# Fitting a nanobody to the charged helices of a winged helix domain

A protein surface covered in charges poses a chemical problem. Each charged group is already well solvated, so a binder that covers it must repay the cost of displacing water, and where acids and bases lie close together, a side chain attracted by one may be repelled by its neighbour. The site considered here was such a surface, on an ArnR1-like winged helix-turn-helix domain-containing protein from a Candidatus Woesearchaeota archaeon.

Target sequence: MPRRERLDILEDMLAAIQRKGEMRPTHLMYKANLAHRQLKHYLDELVQKELVKRTERNGSEYLLITDSGNRFLEKLKEMRAFEETFGI

Starting nanobody (VHH, 124 residues): QVQLVESGGGLVQAGGSLKVSCAASGRTSRRRAKAWFRQAPGKEREFVSGININGNTHYADSVKGRFTISRDNTKNTVSLQMDSLKPEDTAVYYCAAARLRFSLDPEEEDYEYWGQGTQVTVSS

Co-folded model of the target and the binder:
């Protein structure tokens, strides 16, 4: 997987979770257009890097963005703005 | 701010073909999935087709096999080729830009920016 495409996927996943406040993994899979293997792969990375937290409510798993995840998204937005300013 | 401008609508005979286009501009417009929705008089707006930044596509069942969505990243445009048109395809066609890059979601709430629409009329 190219590094650029990977970062785009992680950004979409974080943005989707952030917008909803909390999200079921299957809903995230749909929003980010991921196969089950891709979802697991990227979600495990986000959790391992502490950008997303897993919780459980009434026997169901939910995903929450962390403070670190919010900061990561903000830095990505800053990077995209930089790219647009310089055409990179 | 993303701006979307549709063009190419018009009057066409049933069985005919028409292509509508959407010119996108503004910050982040190239990194958003795009879709076409349509609204016939007195009806709710409905999803027609979507395309994400990887070129993956999704079609409503009513247009599958007759309509083809495409995007041109160089020109920052999204187009909908409509073949075998029927009177029931008559509607205002709207271009929409999603919040996300990869989504093919048919739900309106996933689309942050919308064009003004272009009228397509299919006569018997």
């Amino acid at each position: 997987m190219p590094r650029r495409e990977r970062l785009d996927i992680l950004e979409d996943m974080l943005a989707a979770i952030q917008r909803k406040g909390e999200m079921r993994p299957t809903h995230l899979m749909y929003k980010a257009n991921l196969a089950h293997r891709q979802l697991k792969h990227y979600l495990d990375e986000l959790v391992q890097k502490e950008l997303v937290k897993r919780t459980e409510r009434n026997g169901s798993e939910y995903l929450l963005i962390t403070d670190s995840g919010n900061r990561f998204l903000e830095k990505l937005k800053e990077m995209r703005a930089f790219e647009e300013t310089f055409g990179i | 701010q993303v701006q979307l401008v549709e063009s190419g609508g018009g009057l066409v005979q049933a069985g005919g073909s028409l292509k509508v286009s959407c010119a996108a501009s503004g910050r982040t417009s190239r990194r958003r999935a795009k879709a076409w929705f349509r609204q016939a008089p007195g009806k709710e707006r409905e999803f027609v087709s979507g395309i994400n930044i990887n070129g993956n596509t999704h079609y409503a069942d009513s247009v599958k096999g007759r309509f083809t969505i495409s995007r041109d990243n160089t020109k920052n445009t999204v187009s909908l080729q409509m073949d075998s048109l029927k009177p029931e395809d008559t509607a205002v066609y709207y271009c929409a830009a999603a919040r996300l890059r990869f989504s093919l979601d048919p739900e309106e709430e996933d689309y942050e920016y919308w064009g003004q629409g272009t009228q397509v009329t299919v006569s018997s």

Residues are numbered sequentially along each chain, without an antibody numbering scheme. Structures and outcomes alike were computed rather than measured, with each change in binding reflecting how a structure prediction model rated that variant's interface.

In the starting model, the nanobody's CDR3 loop reached from the target's acidic D8, E11 and D12 to its basic R19, K20 and K31. CDR1 lay near target R80 and E84, and CDR2 touched target E5. In each trial, a script made substitutions in the working design, meaning the best design so far, and the variant was compared with it.

## The rim of the site, from target R19 to E84

Trial 1 tested N56D+R99K. Binder N56, in CDR2, only grazed target N33, while R99, in CDR3, rested against target R19 despite their like charges. The pair was predicted to be harmful and was dropped. D56 formed a hydrogen bond to N33, but K99 hardly reached target A15 and R19, and binder N54 lost its hydrogen bond to E5. The lost contacts may have outweighed the new one, although neither substitution could be blamed alone.

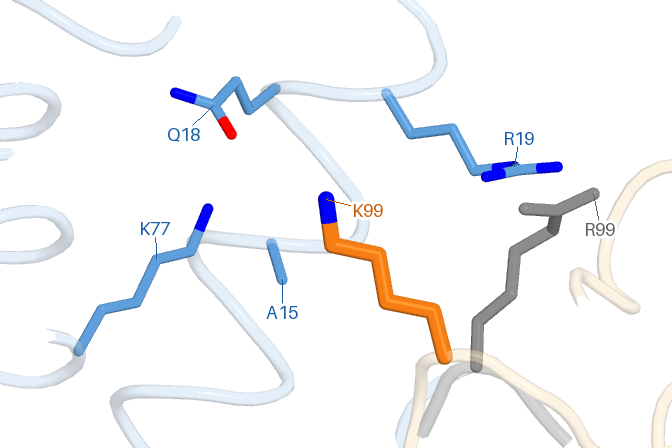
R99K near target A15, Q18, R19 and K77, with the old side chain in gray, the new one in orange and target residues in blue. Dashes in these pictures mark polar contacts in a single prediction; the text follows the consensus of the predictions, so the two can differ.

Trial 2 made the CDR1 substitution R31Y, replacing an arginine that sat close to the positive charge of target R80. It was predicted to be very harmful. The model could not place the variant with confidence, so no new contacts could be read. Possibly a positive charge here was worth more near this acid-rich site than relief from a local repulsion.

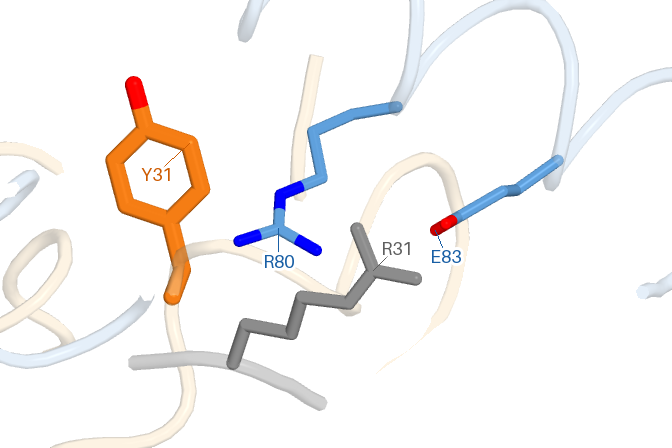
R31Y near target R80 and E83, with the variant laid onto the earlier design's pose.

In trial 3, R27Y+N54Y replaced a CDR1 arginine that lay against target E84 in a salt bridge and the CDR2 asparagine that hydrogen-bonded to target E5. The prediction was again strongly harmful, with no reliable arrangement of the complex. Tyrosine cannot form the arginine's ion pair and needs more room than asparagine, so either change could have been responsible.

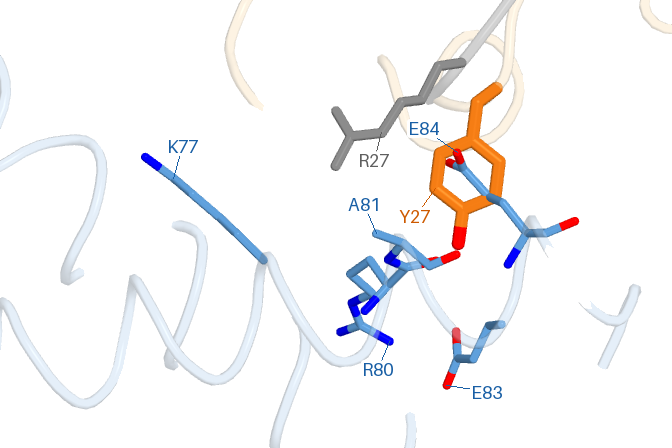
R27Y near target K77, R80, A81, E83 and E84, with the variant laid onto the earlier design's pose.

## CDR3 between target I9 and Y30

Trial 4 introduced F102L. The binder's phenylalanine packed against target D8, I9 and D12 and made a backbone hydrogen bond to D12. Leucine was predicted to be highly harmful, and the variant's position on the target became uncertain. Both side chains are hydrophobic, which suggested that the size and flat shape of the ring mattered too.

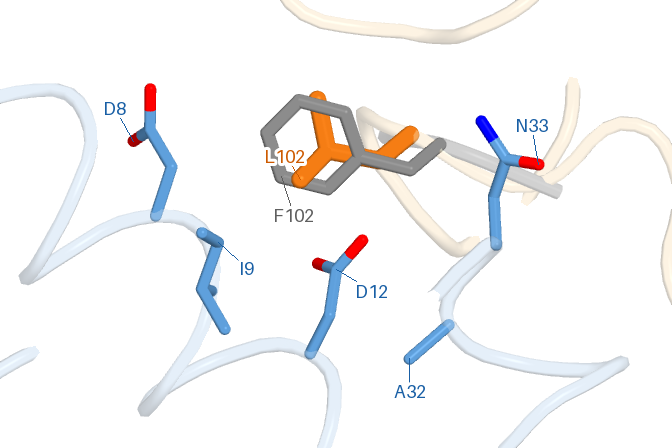
F102L among target D8, I9, D12, A32 and N33.

Trial 5 tested D105N, at a binder aspartate that leaned on target Y30 and formed a salt bridge with target K31. This substitution was predicted to be helpful, and the variant became the working design. N105 kept the contact with Y30. Binder E107 exchanged its salt bridge to K31 for packing and a hydrogen bond with Y30, and F102 gained a backbone hydrogen bond to target N33. Farther away, binder R27 lost its salt bridge to E84, and N54 its hydrogen bond to E5.

The likely explanation was crowding of charge. Binder D105, E107 and D110 had all shared the same target lysine, so neutralising one may have eased repulsion and the cost of shedding water.

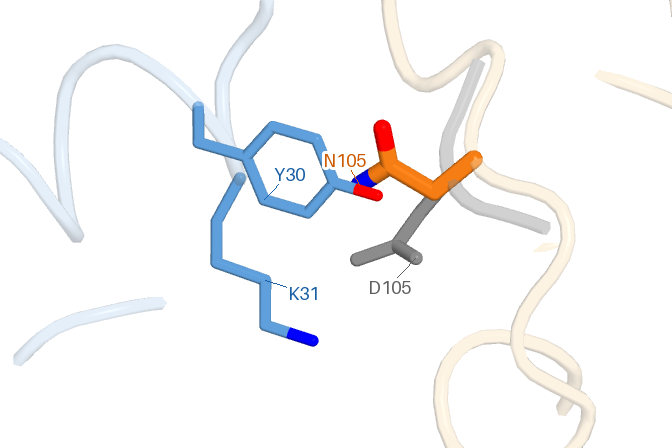
D105N beside target Y30 and K31.

Trial 6 made S103G in the design now carrying N105. The binder's serine had only brushed target K31. Its replacement was predicted to be harmful. G103 made faint contact with target D12, K31, A32 and N33, binder R27 regained its salt bridge to E84, and N105 hydrogen-bonded to the backbone of target K31. These gains did not explain the result; glycine may have made the loop more flexible and costlier to order.

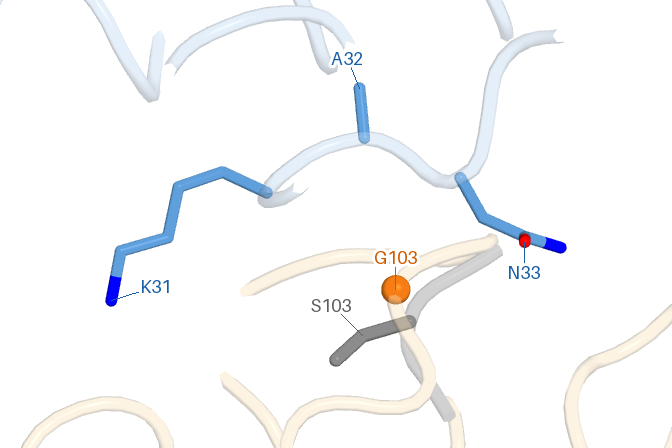
S103G near target K31, A32 and N33.

## The flanks of the CDR3 contact

Trial 7 combined N54H+E109D. In the working design, binder N54 rested on target R4, and E109 formed salt bridges with target K20 and K31. The model predicted a harmful effect. H54 lay against target E5, D109 paired with target R19 in place of the lysines, and binder R31 lost a salt bridge that it had been making to E84. Aspartate has glutamate's charge with less reach, which may explain the change of partners, but its effect was not separated from that of the histidine.

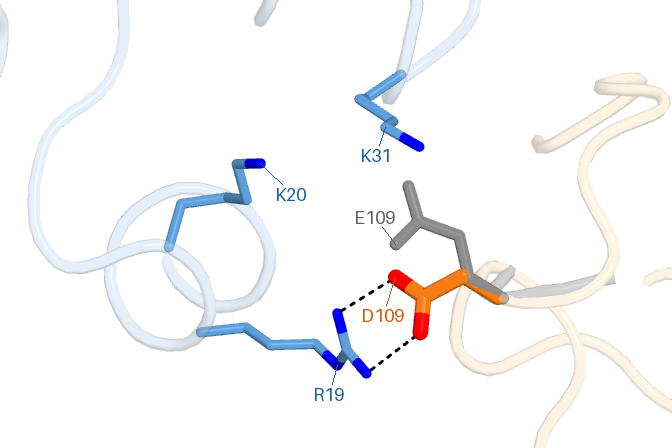
E109D near target R19, K20 and K31.

Trial 8, P106F+E107I, changed two binder residues beside target Y30. P106 had scarcely touched the ring, whereas E107 packed against it and hydrogen-bonded to it. Together the substitutions were predicted to be very harmful, and no dependable complex emerged. Isoleucine's side chain cannot make that hydrogen bond, and losing proline may also have altered the shape of the loop.

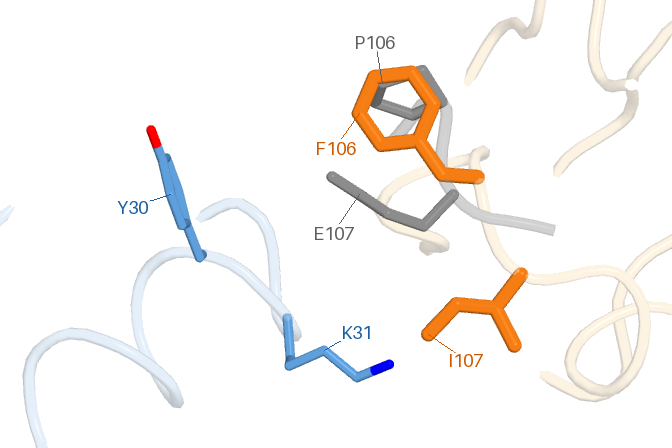
P106F+E107I near target Y30 and K31.

## Around target D12

Trial 9 tested G26I+L100F. Binder G26 had no consistent target contact, and L100 lay against target D12. The combination was predicted to be harmful. I26 also found no lasting partner, while F100 spread over target D12, A15 and A16. In CDR1, T28 came to rest on target E84 and R31 lost its salt bridge there. The broader packing at position 100 may have been offset by a disturbed CDR1, or the ring itself may have fitted poorly.

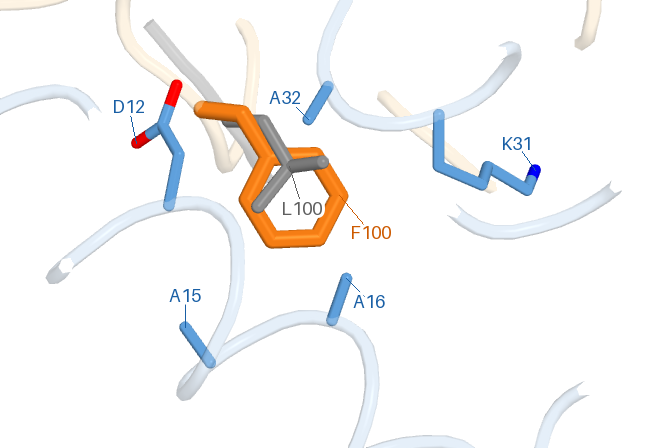
L100F among target D12, A15, A16, K31 and A32.

Trial 10 applied F102L to the design containing N105. Here the phenylalanine packed against target R4, D8, I9 and D12, with backbone hydrogen bonds to D12 and N33. Once more, leucine was predicted to be highly harmful. This time the contacts could be read: the backbone bonds survived, but L102 packed only against I9. The loss therefore seemed to come from the side chain, which covered less of the helix than the ring had.

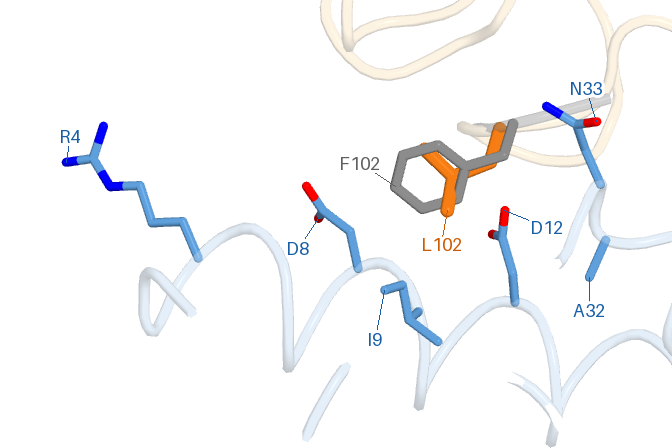
F102L among target R4, D8, I9, D12, A32 and N33.

In trial 11, N52T+S103W replaced two lightly engaged binder residues, N52 at the edge of target N33 and S103 at the edge of target K31. A severely harmful effect was predicted, and the nanobody could not be placed reliably. Tryptophan may have been too large for the space. Taken with the glycine variant, this hinted that serine suited position 103, although N52T could have contributed.

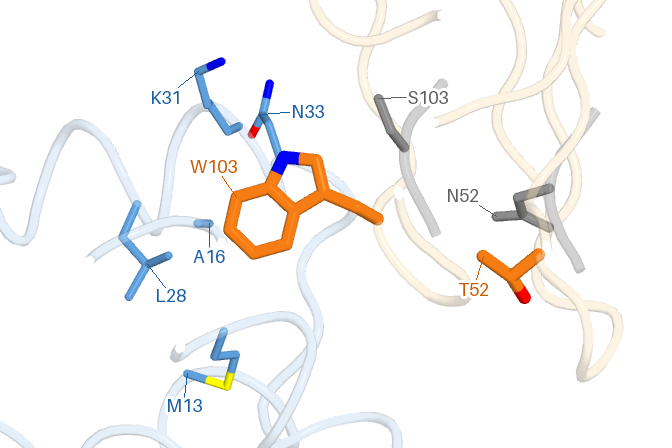
N52T+S103W near target M13, A16, L28, K31 and N33.

Trial 12 tested R27K+L100F. Binder R27 now lay against target E84 and hydrogen-bonded to T85, while L100 contacted target D12. This pair was predicted to be very harmful, leaving no trustworthy structure to inspect. Lysine keeps the charge but lacks arginine's broad hydrogen-bonding group, which may have mattered. Both variants containing F100 had fared poorly, but neither isolated it.

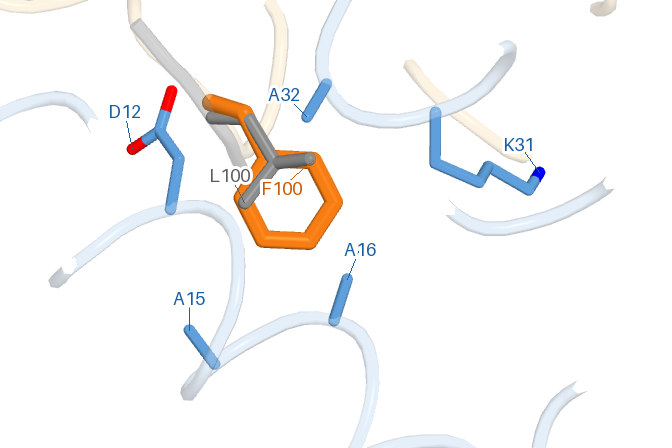
L100F beside target D12, A15, A16, K31 and A32.

## The basic and acidic patches

Trial 13 made D110W, at a binder aspartate that packed against target K31 and formed a salt bridge with it. Tryptophan was predicted to be strongly harmful. It touched target A16, R19, K20 and K31, but binder N105 and E107 both left target Y30 for K31. The added surface apparently could not make up for the loss of the aspartate's ion pair and the contacts with Y30.

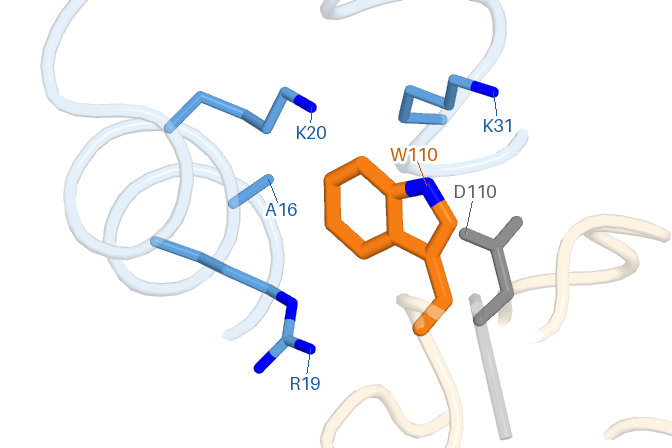
D110W among target A16, R19, K20 and K31.

Trial 14 replaced two CDR3 arginines through R99A+R101M. R99 lay against the like-charged target R19. R101 packed against target D8, E11 and D12, formed salt bridges with them and made a backbone hydrogen bond to D12, while also lying near target R80. The substitutions were predicted to be very helpful, and both joined N105 in the working design.

A99 still contacted R19, and M101 kept the packing and the backbone bond. Binder L100 extended onto target A15 and A16, and binder R31 moved its salt bridge from target E84 to D8. Plausibly, the pair removed repulsion from R19 and R80, while methionine filled the arginine's place without the cost of burying a charge. The share due to each substitution remained unknown.

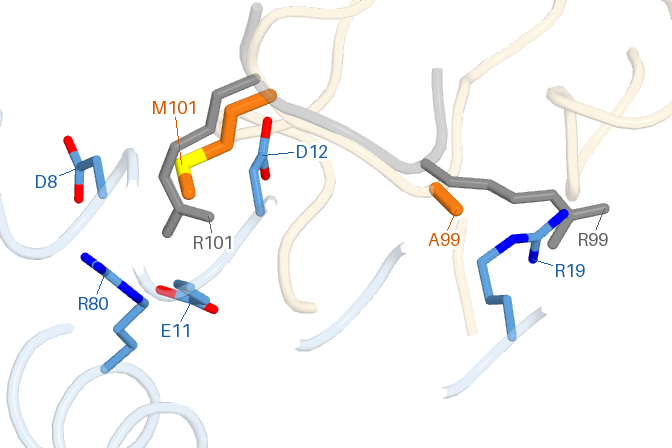
R99A+R101M near target D8, E11, D12, R19 and R80.

## CDR1 between target D8 and E84

Trial 15 tested S29G+R31K. Binder S29 had no stable contact, and R31 paired with target D8 while pressing against the positive R80. The prediction was helpful, so both substitutions were carried forward. The binder's new K31 kept the salt bridge to D8 and left R80, though it now lay near target R4. Binder G29 and R30 made backbone hydrogen bonds to target E84, R30 also packed against it, and L100 reached target K31. Glycine may have let the backbone turn toward E84, while lysine preserved the charge that tyrosine had removed in trial 2. Neither was tested alone.

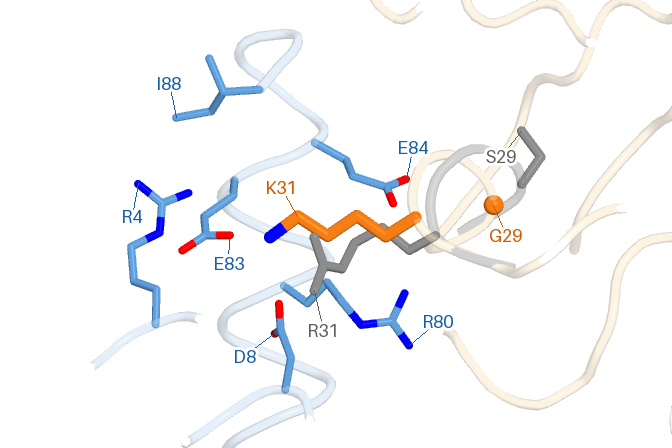
S29G+R31K near target R4, D8, R80, E83, E84 and I88.

## CDR3 along target Y30 to N33

Trial 16 introduced L100G+F102Y. Binder L100 by now covered target D12, A15, A16 and K31, and F102 packed against target D8, I9 and D12, with backbone bonds to D12 and N33. The pair was predicted to be highly harmful, and the model settled on no convincing complex. Glycine removed the leucine's packing surface, and tyrosine may have forced a hydroxyl into a snug space; either could have accounted for the result.

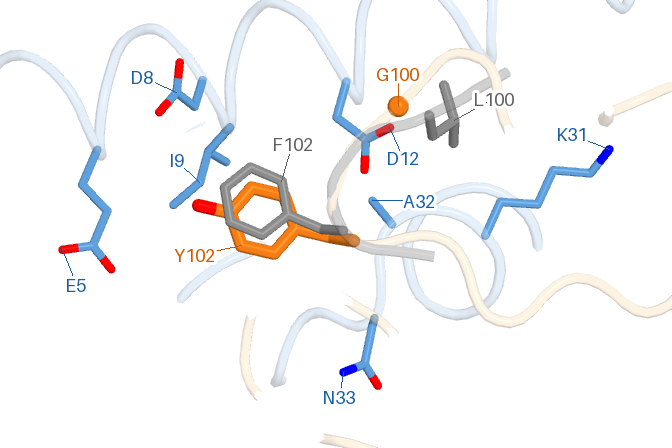
L100G+F102Y among target E5, D8, I9, D12, K31, A32 and N33.

Trial 17 made N105G, removing a binder side chain that rested on target Y30. The change was predicted to be harmless but essentially neutral, and the working design kept N105. G105 only skimmed Y30. Since the amide appeared dispensable, the earlier benefit of D105N probably came mainly from removing the negative charge.

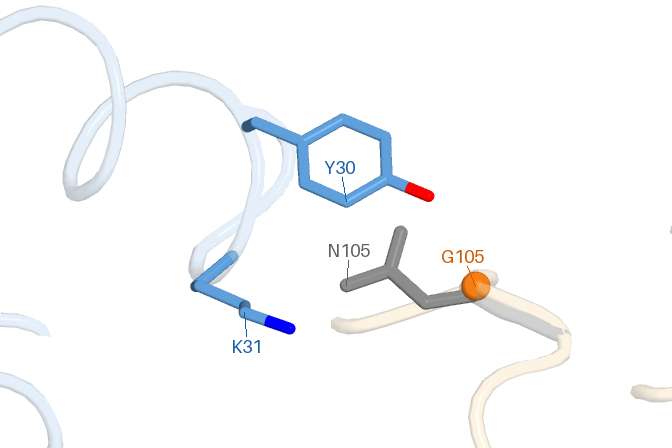
N105G beside target Y30 and K31.

## The interface as a whole

The best design overall was the one from trial 15, carrying S29G+R31K+R99A+R101M+D105N. It was predicted to bind far better than the starting nanobody, and its interface was modelled with confidence.

Final sequence: QVQLVESGGGLVQAGGSLKVSCAASGRTGRKRAKAWFRQAPGKEREFVSGININGNTHYADSVKGRFTISRDNTKNTVSLQMDSLKPEDTAVYYCAAAALMFSLNPEEEDYEYWGQGTQVTVSS

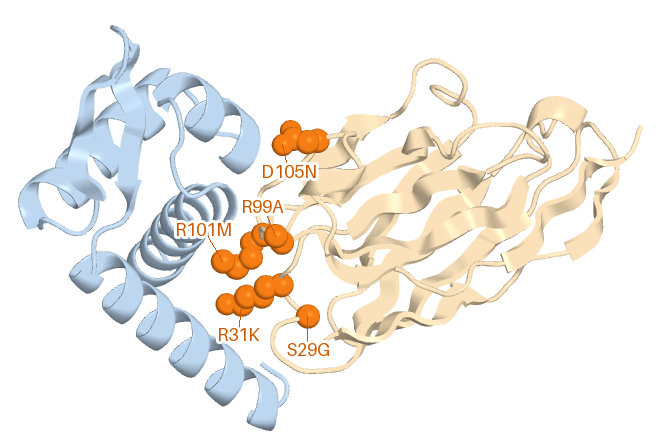
The whole final complex, with the target in pale blue, the binder in pale orange and the side chains that differ from the start as orange spheres.

The predictions favored an uncharged, hydrophobic centre in CDR3, even against an acidic helix. Binder L100, M101 and F102 covered the target's helical face from D8 to A16, with backbone hydrogen bonds to target D12 and N33. The evidence was clearest for phenylalanine at 102, while alanine at 99 and methionine at 101 were supported as a pair.

Around this centre, the predictions favored serine at binder position 103, a neutral residue at 105, a hydrogen-bonding glutamate at 107 beside target Y30, and the acids E109 and D110 facing target K31. Binder E112 also paired with target R19, though it was never varied. In CDR1, the preferred combination was glycine at 29 near target E84 and a positive side chain at 31 reaching target D8.

The changes to avoid, by these predictions, were shrinking F102, loosening the loop at 103, and trading polar rim residues for bulky aromatic ones. Positive charges at 99 and 101, close to the target's own arginines, also appeared unfavorable when taken together.